A nanobody against a DUF4326 domain-containing protein

A histidine, set in a loop just after a pair of glycines, marked the surface studied here on a DUF4326 domain-containing protein from a marine sediment metagenome. The binder was a nanobody (VHH) of 118 residues.

Target sequence: MRTRVTNIRYTFIDTRLIGTIRIDRTTIFGNPFKIKKGCTRKQSIEKFKSYFYNRIKTDKVFRQRIKALGGHVLGCWCKPLLCHGDIIVEYLDSENEKKKTYNRIG

Starting nanobody: QVQLVESGGGLVQPGGSLRLSCVDSRSISGIYVRNWYRQAPGKERELVAALFSGGGTNYADSVKGRFTISRDNAKNTVYLQMRDLKPEDTAVYYCNLLDLTTGEPSPWGQGTQVTVSS

Co-folded model of the target and the binder:
Amino acid sequence: MRTRVTNIRYTFIDTRLIGTIRIDRTTIFGNPFKIKKGCTRKQSIEKFKSYFYNRIKTDKVFRQRIKALGGHVLGCWCKPLLCHGDIIVEYLDSENEKKKTYNRIG
Amino acid sequence: QVQLVESGGGLVQPGGSLRLSCVDSRSISGIYVRNWYRQAPGKERELVAALFSGGGTNYADSVKGRFTISRDNAKNTVYLQMRDLKPEDTAVYYCNLLDLTTGEPSPWGQGTQVTVSS
């Protein structure tokens, strides 16, 4: 299964119990850069991208936990708008591409 | 440290059935996703089935209707019932747990080999 992000706005059931892994700020996967006056959605996600890739490089535990999301449906509040979950999916997709290239060459 | 042990693999003819087992020494309390993955030679490890603590399940499209994930809380065991097996199901199968409170996955075990061949 390919990792994907879906909007959980229209359910009031805890999606962790029924088939979606939440990636909002209630979890370690959340975007700490709130949208507010002086910080647009695009700016928030750009800040998240820098934060995320730095943490992927420097925090082995975080990296392991992010990789464990591979193949799951990730729940956010933002879709179809741009979402920090798109950065997570981008990372996981790029890791799959690296493994395919390595396996073909090796 | 959590240690998961997969078993139940083997050689089976196309159209056959197997039931894989994954023994988990942890209590079933808490919020976990119980996962089965598989890895064929030269391919990525892929999620095949997931069982959420509320009873929800997700399956890869390639196995829907043929595979069923379940658990026996008394035995702390997660099962993958595989029916109508096909050559493309040939892989090493792994289980793990994902703790949804912390995001911590269990370590990978050795897996169990499933081979579907005539």
């Amino acid at each position: 299964m390919r990792t994907r992000v879906t909007n959980i706005r229209y359910t009031f059931i805890d999606t962790r119990l029924i088939g979606t892994i939440r990636i909002d700020r209630t979890t370690i996967f959340g975007n700490p850069f709130k949208i507010k006056k002086g910080c647009t959605r695009k700016q928030s996600i750009e800040k998240f991208k820098s934060y995320f890739y730095n943490r992927i490089k420097t925090d082995k535990v975080f990296r392991q936990r992010i990789k464990a999301l591979g193949g799951h449906v990730l729940g956010c509040w933002c879709k179809p708008l741009l979402c920090h979950g798109d950065i997570i999916v981008e990372y996981l997709d790029s890791e799959n591409e690296k493994k395919k290239t390595y396996n073909r060459i090796g | 440290q959590v240690q998961l042990v997969e078993s139940g693999g083997g050689l089976v003819q196309p159209g056959g059935s197997l039931r894989l087992s994954c023994v988990d020494s942890r209590s079933i309390s808490g919020i976990y996703v119980r996962n089965w993955y598989r890895q064929a030679p030269g391919k990525e490890r892929e999620l095949v089935a997931a069982l959420f603590s509320g009873g929800g399940t997700n399956y890869a499209d390639s196995v829907k209707g043929r595979f069923t994930i379940s658990r026996d809380n008394a035995k702390n065991t997660v099962y993958l019932q595989m029916r109508d097996l096909k050559p493309e199901d040939t892989a090493v199968y792994y289980c793990n747990l994902l703790d949804l409170t912390t995001g911590e996955p269990s370590p990978w075990g050795q897996g169990t080999q499933v081979t579907v061949s005539s």

Every structure and change in binding described here came from computation, and none was measured. Each mutant was made from the best design so far, called the incumbent, and compared with it. Residues were numbered sequentially along each chain, without an antibody scheme, and belong to the nanobody unless assigned to the target. The starting design could not be placed on the target with confidence.

1. The mutant carrying S53->M and N58->H, both in CDR2, was predicted to bind the target worse. Neither it nor the starting design had a reliable pose, so no contact could explain the decline or divide it between the two larger side chains. The starting design remained the incumbent.

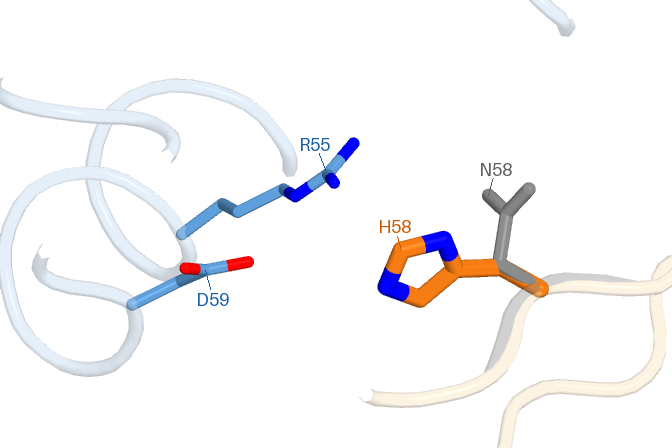
N58->H with target R55 and D59, the old binder laid onto the new pose; the old side chain is gray, the new one orange and target residues blue. In every panel, a dashed line is a polar contact in that particular model; the text goes by what most predictions agree on, which may be fewer bonds.

2. With A50->K and N58->T in CDR2 and P105->A in CDR3, predicted affinity decreased. The mutations added a charge, shortened a polar side chain and removed a backbone constraint, but again there was no dependable interface from which to read a cause. None was kept.

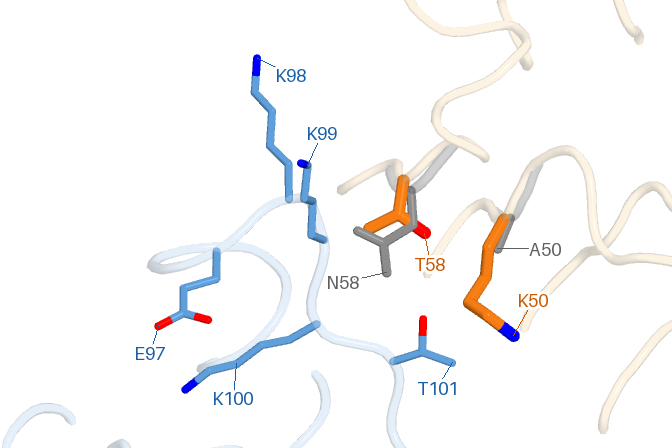
N58->T and A50->K with target E97, K98, K99, K100 and T101, the old binder laid onto the new pose.

3. Engineered into the incumbent, the CDR2 mutation G56->A tightened predicted binding. A credible pose emerged, in which A56 rested against target L17 and I18 and formed a backbone-to-backbone hydrogen bond with target R16. Alanine is less flexible than glycine and adds a methyl group, so it may have steadied the loop while offering a small nonpolar surface to aliphatic neighbours. This mutant became the incumbent.

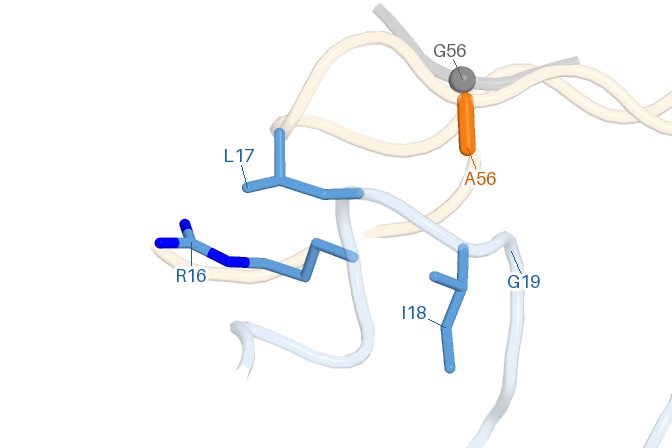
G56->A with target R16, L17, I18 and G19.

4. The mutant combining I31->W in CDR1, G54->L in CDR2 and E104->W in CDR3 was predicted to bind far worse. Previously, I31 had leaned on target R16, G54 had grazed target R16 and L17, and E104 had formed a salt bridge with target R65. The mutant had no trustworthy pose and was discarded. Added bulk and the missing charge were both plausible causes.

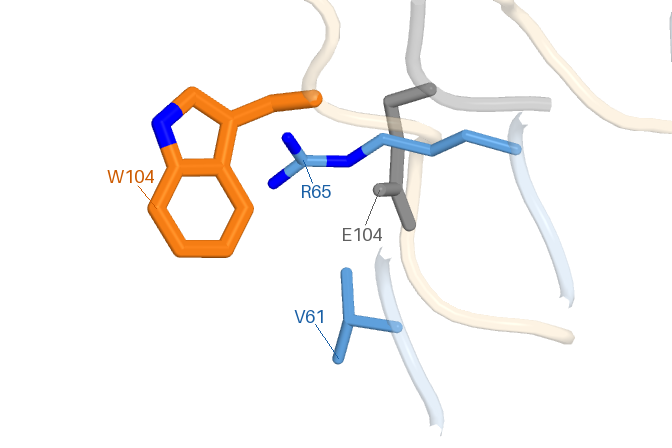
E104->W with target V61 and R65.

5. With G54->E and Y59->V, both in CDR2, computed affinity increased. The contacts offered little explanation. E54 only brushed target L17, where glycine had brushed target R16 as well, and V59 was as marginal against target M1 as tyrosine had been. I31 even lost its packing against target R16. Both mutations joined A56 in the incumbent.

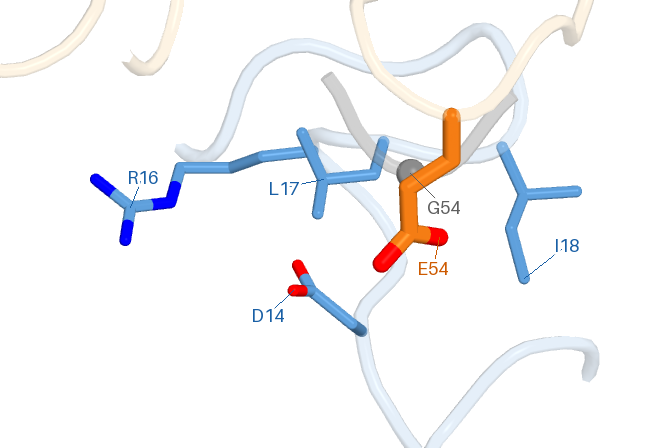
G54->E with target D14, R16, L17 and I18.

6. Introduced alone, the CDR2 mutation N58->R loosened predicted binding. Asparagine had made a hydrogen bond to the backbone of target G19. Arginine bonded to the backbone of target R16 and G19 and lay against target M1 and V73, but it also came close to target R4. Repulsion between these positive charges may have outweighed the added contacts. The incumbent stood.

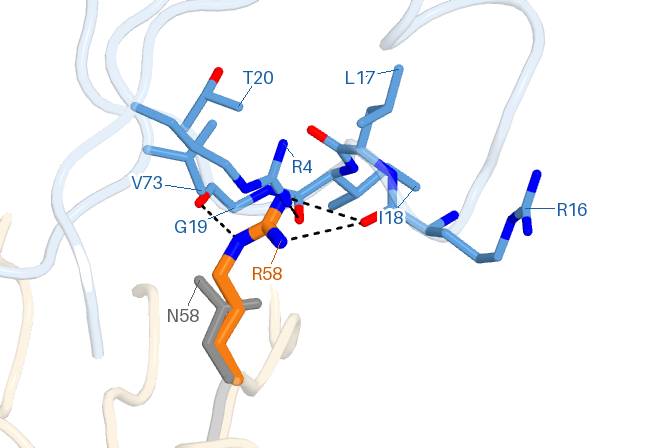
N58->R with target R4, R16, G19 and V73.

7. The mutant with F52->Y and V59->I in CDR2 and L98->Y in CDR3 was expected to bind far worse. F52 had covered target G19, T20 and I21, whereas V59 had only skimmed target M1, and L98 target I21 and A68. No reliable pose survived to show which enlargement was responsible, and all were dropped.

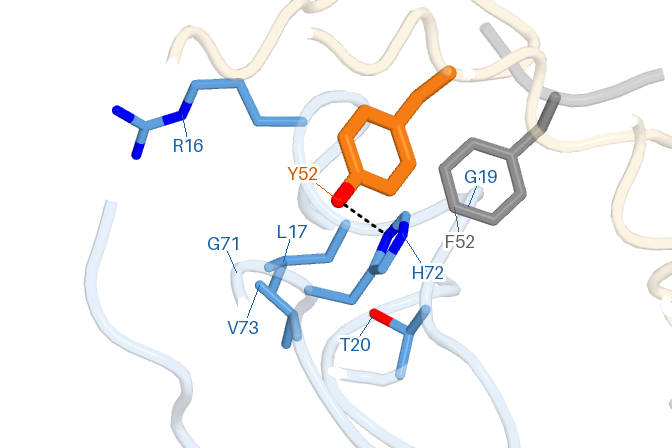
F52->Y with target G19, T20, G71, H72 and V73.

8. With F52->L and A56->V, predicted affinity fell sharply. Leucine replaced the flat ring that had lain on target G19, T20 and I21, and valine put a branch where alanine had lightly met target L17, I18 and G19. Either might have spoiled the fit of CDR2 to this loop, but the mutant could not be placed confidently. It was set aside.

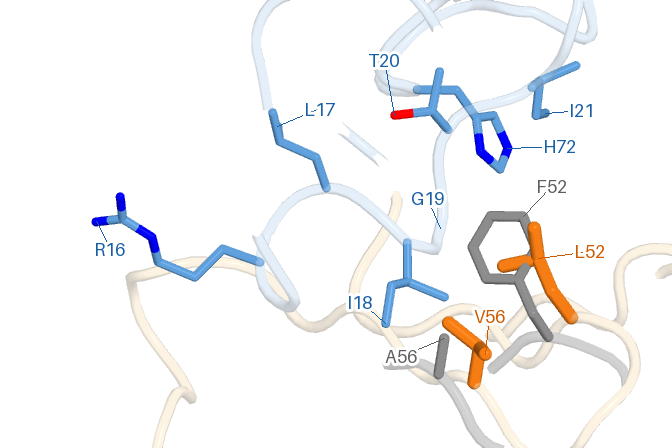
F52->L and A56->V with target L17, I18, G19, T20 and I21.

9. Built into the incumbent, F52->Y with the CDR3 mutations L98->I and T102->S greatly weakened predicted binding. Y52 kept the ring's contact with target G19 and T20, lost target I21 and gained a hydrogen bond to target H72. I98 packed against target A68, which leucine had only grazed, but no longer reached target I21. S102 retained the backbone hydrogen bond to target R65, and P105 gained contact with that arginine. These reasonable-looking contacts did not account for so large a loss. The incumbent was unchanged.

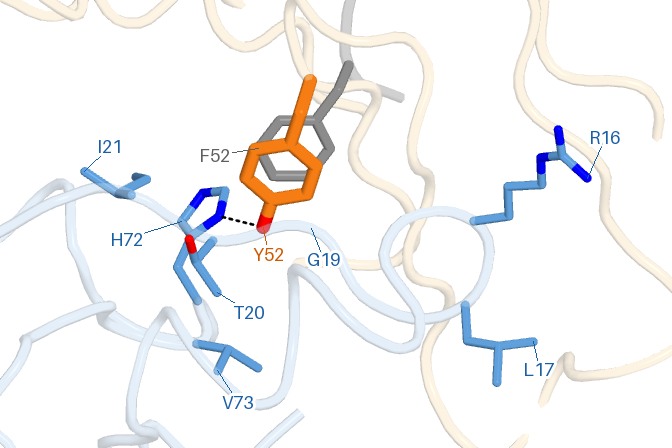
F52->Y with target G19, T20, I21 and H72.

10. The mutant bearing F52->K, E54->F and A56->S was predicted to bind far worse. All three CDR2 positions had faced the target loop from L17 to I21, with F52 making the firmest contact. Exchanging that ring for a flexible, charged chain was a likely liability, although the mutant gave no secure pose and no mutation was isolated. None was retained.

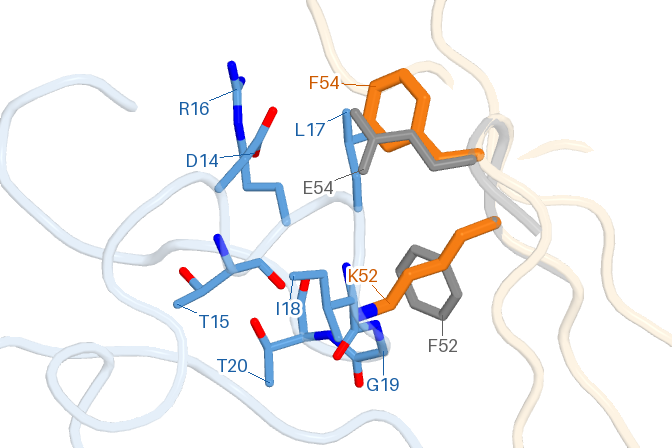
F52->K and E54->F with target D14 through T20, the mutant laid onto the earlier design's pose.

11. With V33->F in CDR1 and S53->T and A56->V in CDR2, computed affinity dropped steeply. V33 had sat against target I21, S53 had lacked a steady partner, and A56 had just reached target L17, I18 and G19. The mutant lost its defined pose and was rejected. Crowding at position 33 or 56 was a possible reason.

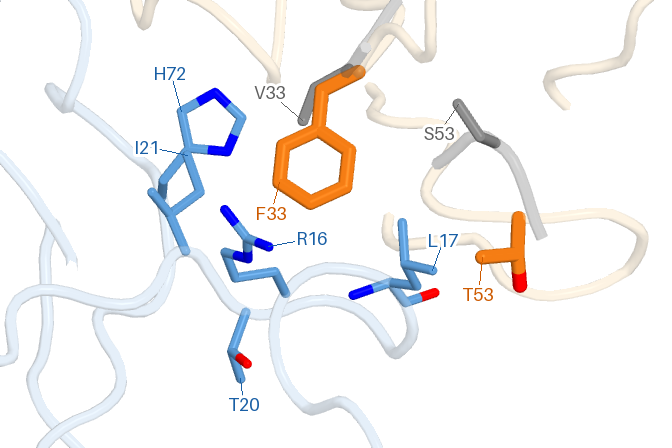
V33->F and S53->T with target R16, L17, T20, I21 and H72, the mutant laid onto the earlier design's pose.

12. Engineered into the incumbent, R34->Y in CDR1, F52->Y in CDR2 and E104->T in CDR3 tightened predicted binding. Position 34 made no lasting target contact before or after. The ring at 52 stayed on target G19 and T20 and traded target I21 for target H72, to which it also hydrogen-bonded, a natural pairing for a phenol and an imidazole. At 104, a hydrogen bond replaced the salt bridge to target R65, and elsewhere L98 settled against target A68. All three mutations were carried forward, with the credit undivided. Because Y52 was tolerated here, the losses in mutants 7 and 9 may have owed more to its companions, which both times included a replacement of L98.

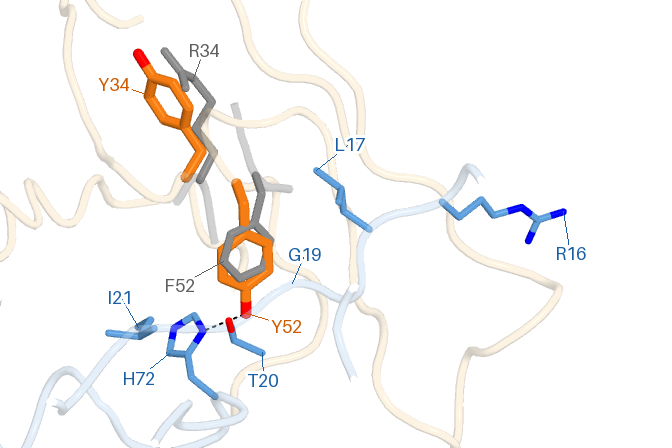
F52->Y and R34->Y with target G19, T20, I21 and H72.

13. The mutant with Y52->P in CDR2 and G103->D in CDR3 was predicted to bind far worse. Proline lacked the aromatic ring and hydroxyl that had engaged target G19, T20 and H72. Aspartate added bulk and charge where glycine had lightly touched target I28, F29 and R65. Either could also have altered its loop's shape. The mutant had no convincing pose and was not kept.

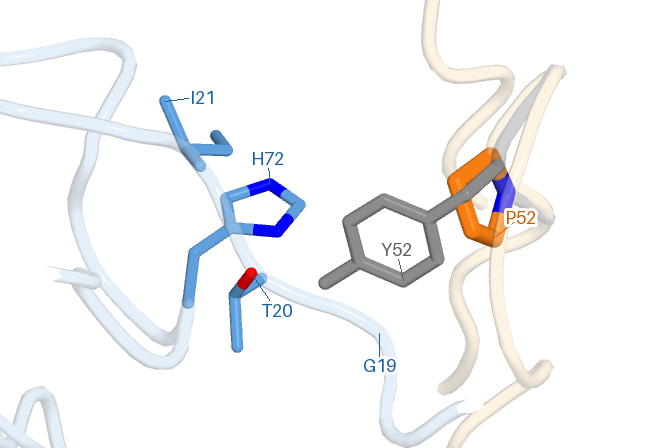
Y52->P with target G19, T20, I21 and H72, the mutant laid onto the earlier design's pose.

14. With A56->S and the reversions V59->Y and T104->E, predicted affinity decreased greatly. A56 had rested on target L17, V59 had grazed target M1, and T104 had hydrogen-bonded to target R65; the new residues could not be located reliably. Y59 and E104 had both occurred in well-defined complexes, which cast suspicion, without proof, on a polar serine beside the target's leucine. The incumbent held.

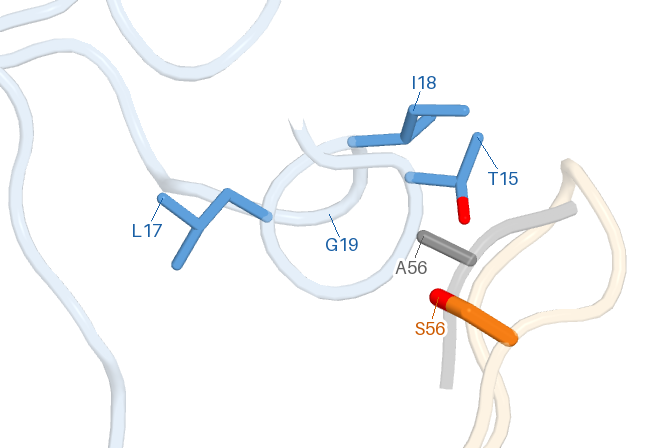
A56->S with target T15, L17, I18 and G19.

15. Introduced together, V33->G, Y52->F and V59->I greatly loosened modelled binding. Glycine removed the side chain that had met target I21 and H72, and phenylalanine removed the hydroxyl available to that same histidine. V59 had been peripheral, near target M1. A weaker hold around the histidine was a reasonable inference, though no firm pose remained to confirm it. The mutations were dropped.

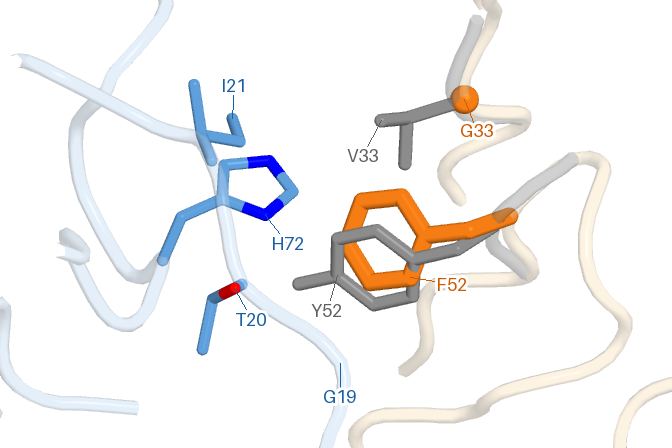
Y52->F and V33->G with target G19, T20, I21 and H72, the mutant laid onto the earlier design's pose.

16. The CDR3 mutant L100->S was predicted to bind worse. Leucine had packed against target I21, whereas serine made only a glancing contact with target T27, and L98 lost its hold on target A68. The larger nonpolar side chain therefore seemed both to cover the isoleucine and to support the neighbouring part of CDR3. L100 was retained.

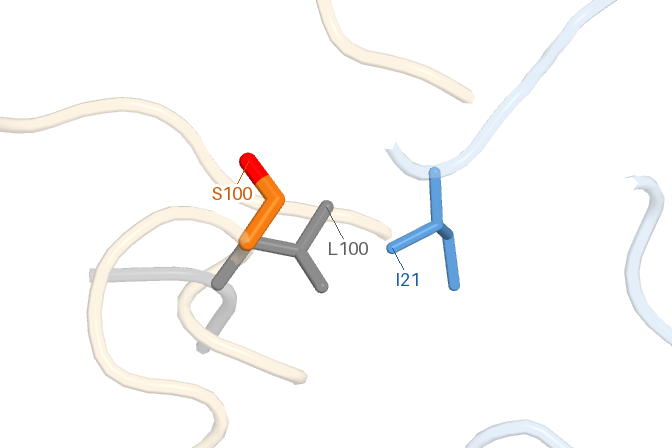
L100->S with target I21.

17. With N58->R in CDR2 and T101->S and T102->I in CDR3, predicted affinity increased. In place of asparagine's hydrogen bond to the backbone of target G19, R58 lay along target M1, G19 and V73 and bonded to the backbone of target G71. Position 101 still had no steady partner, and I102 kept the backbone hydrogen bond to target R65. Unlike in mutant 6, the arginine showed no close approach to target R4. That might explain the different result, but the accompanying mutations and the incumbent also differed. All three mutations were adopted.

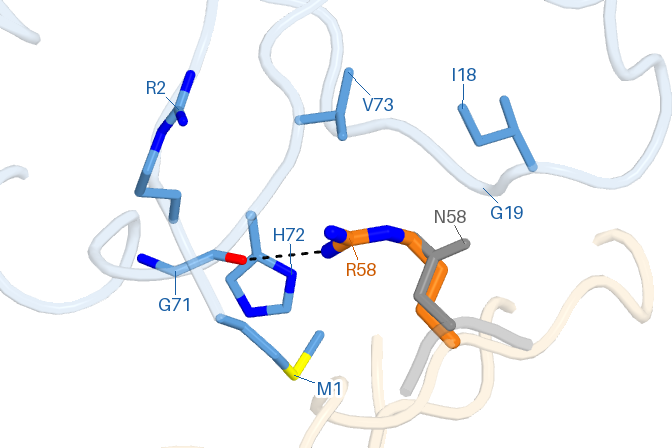
N58->R with target M1, G19, G71, H72 and V73.

Mutant 17 was the best design overall, carrying R34->Y, F52->Y, G54->E, G56->A, N58->R, Y59->V, T101->S, T102->I and E104->T. It was predicted to bind far better than the starting nanobody, with moderate confidence in the modelled interface.

Final nanobody: QVQLVESGGGLVQPGGSLRLSCVDSRSISGIYVYNWYRQAPGKERELVAALYSEGATRVADSVKGRFTISRDNAKNTVYLQMRDLKPEDTAVYYCNLLDLSIGTPSPWGQGTQVTVSS

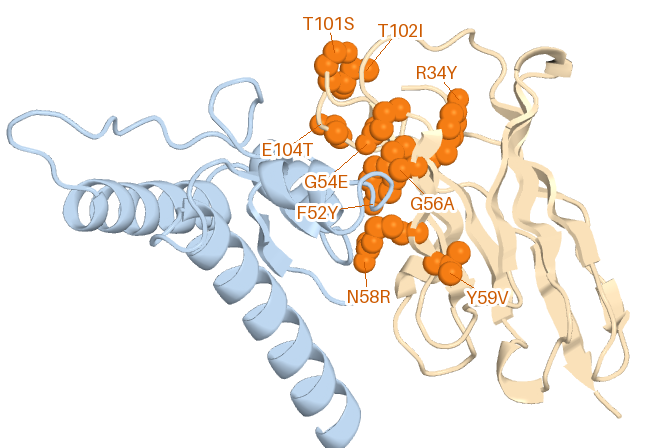
The whole final complex, with the target pale blue, the binder pale orange and side chains that differ from the start as orange spheres.

The predictions favored a binder that surrounded target H72 and covered the adjacent target loop from L17 to I21. Y52 supplied an aromatic face and, like N35, a hydrogen bond to the histidine, while framework L47 lay against target M1, G71 and H72. Aliphatic side chains suited the loop, with a small alanine at 56 against target L17, V33 against target I21, and L100 against target I21 and F29. Of these, only A56 and L100 were supported by single mutations.

Along the target's helices, the models favored nonpolar L98 and P105 on target A68, and hydrogen bonds to target R65 from T104 and the backbone at 102; a salt bridge there was dispensable. Framework E44 reached target K99 and N103. Arginine at 58 appeared acceptable when it reached the backbone of target G71 and stayed clear of target R4. The predictions argued against a small polar residue at 100 and, less certainly because the mutations came in groups, against losing the aromatic ring at 52, putting valine or serine at 56, greatly resizing V33 or replacing L98.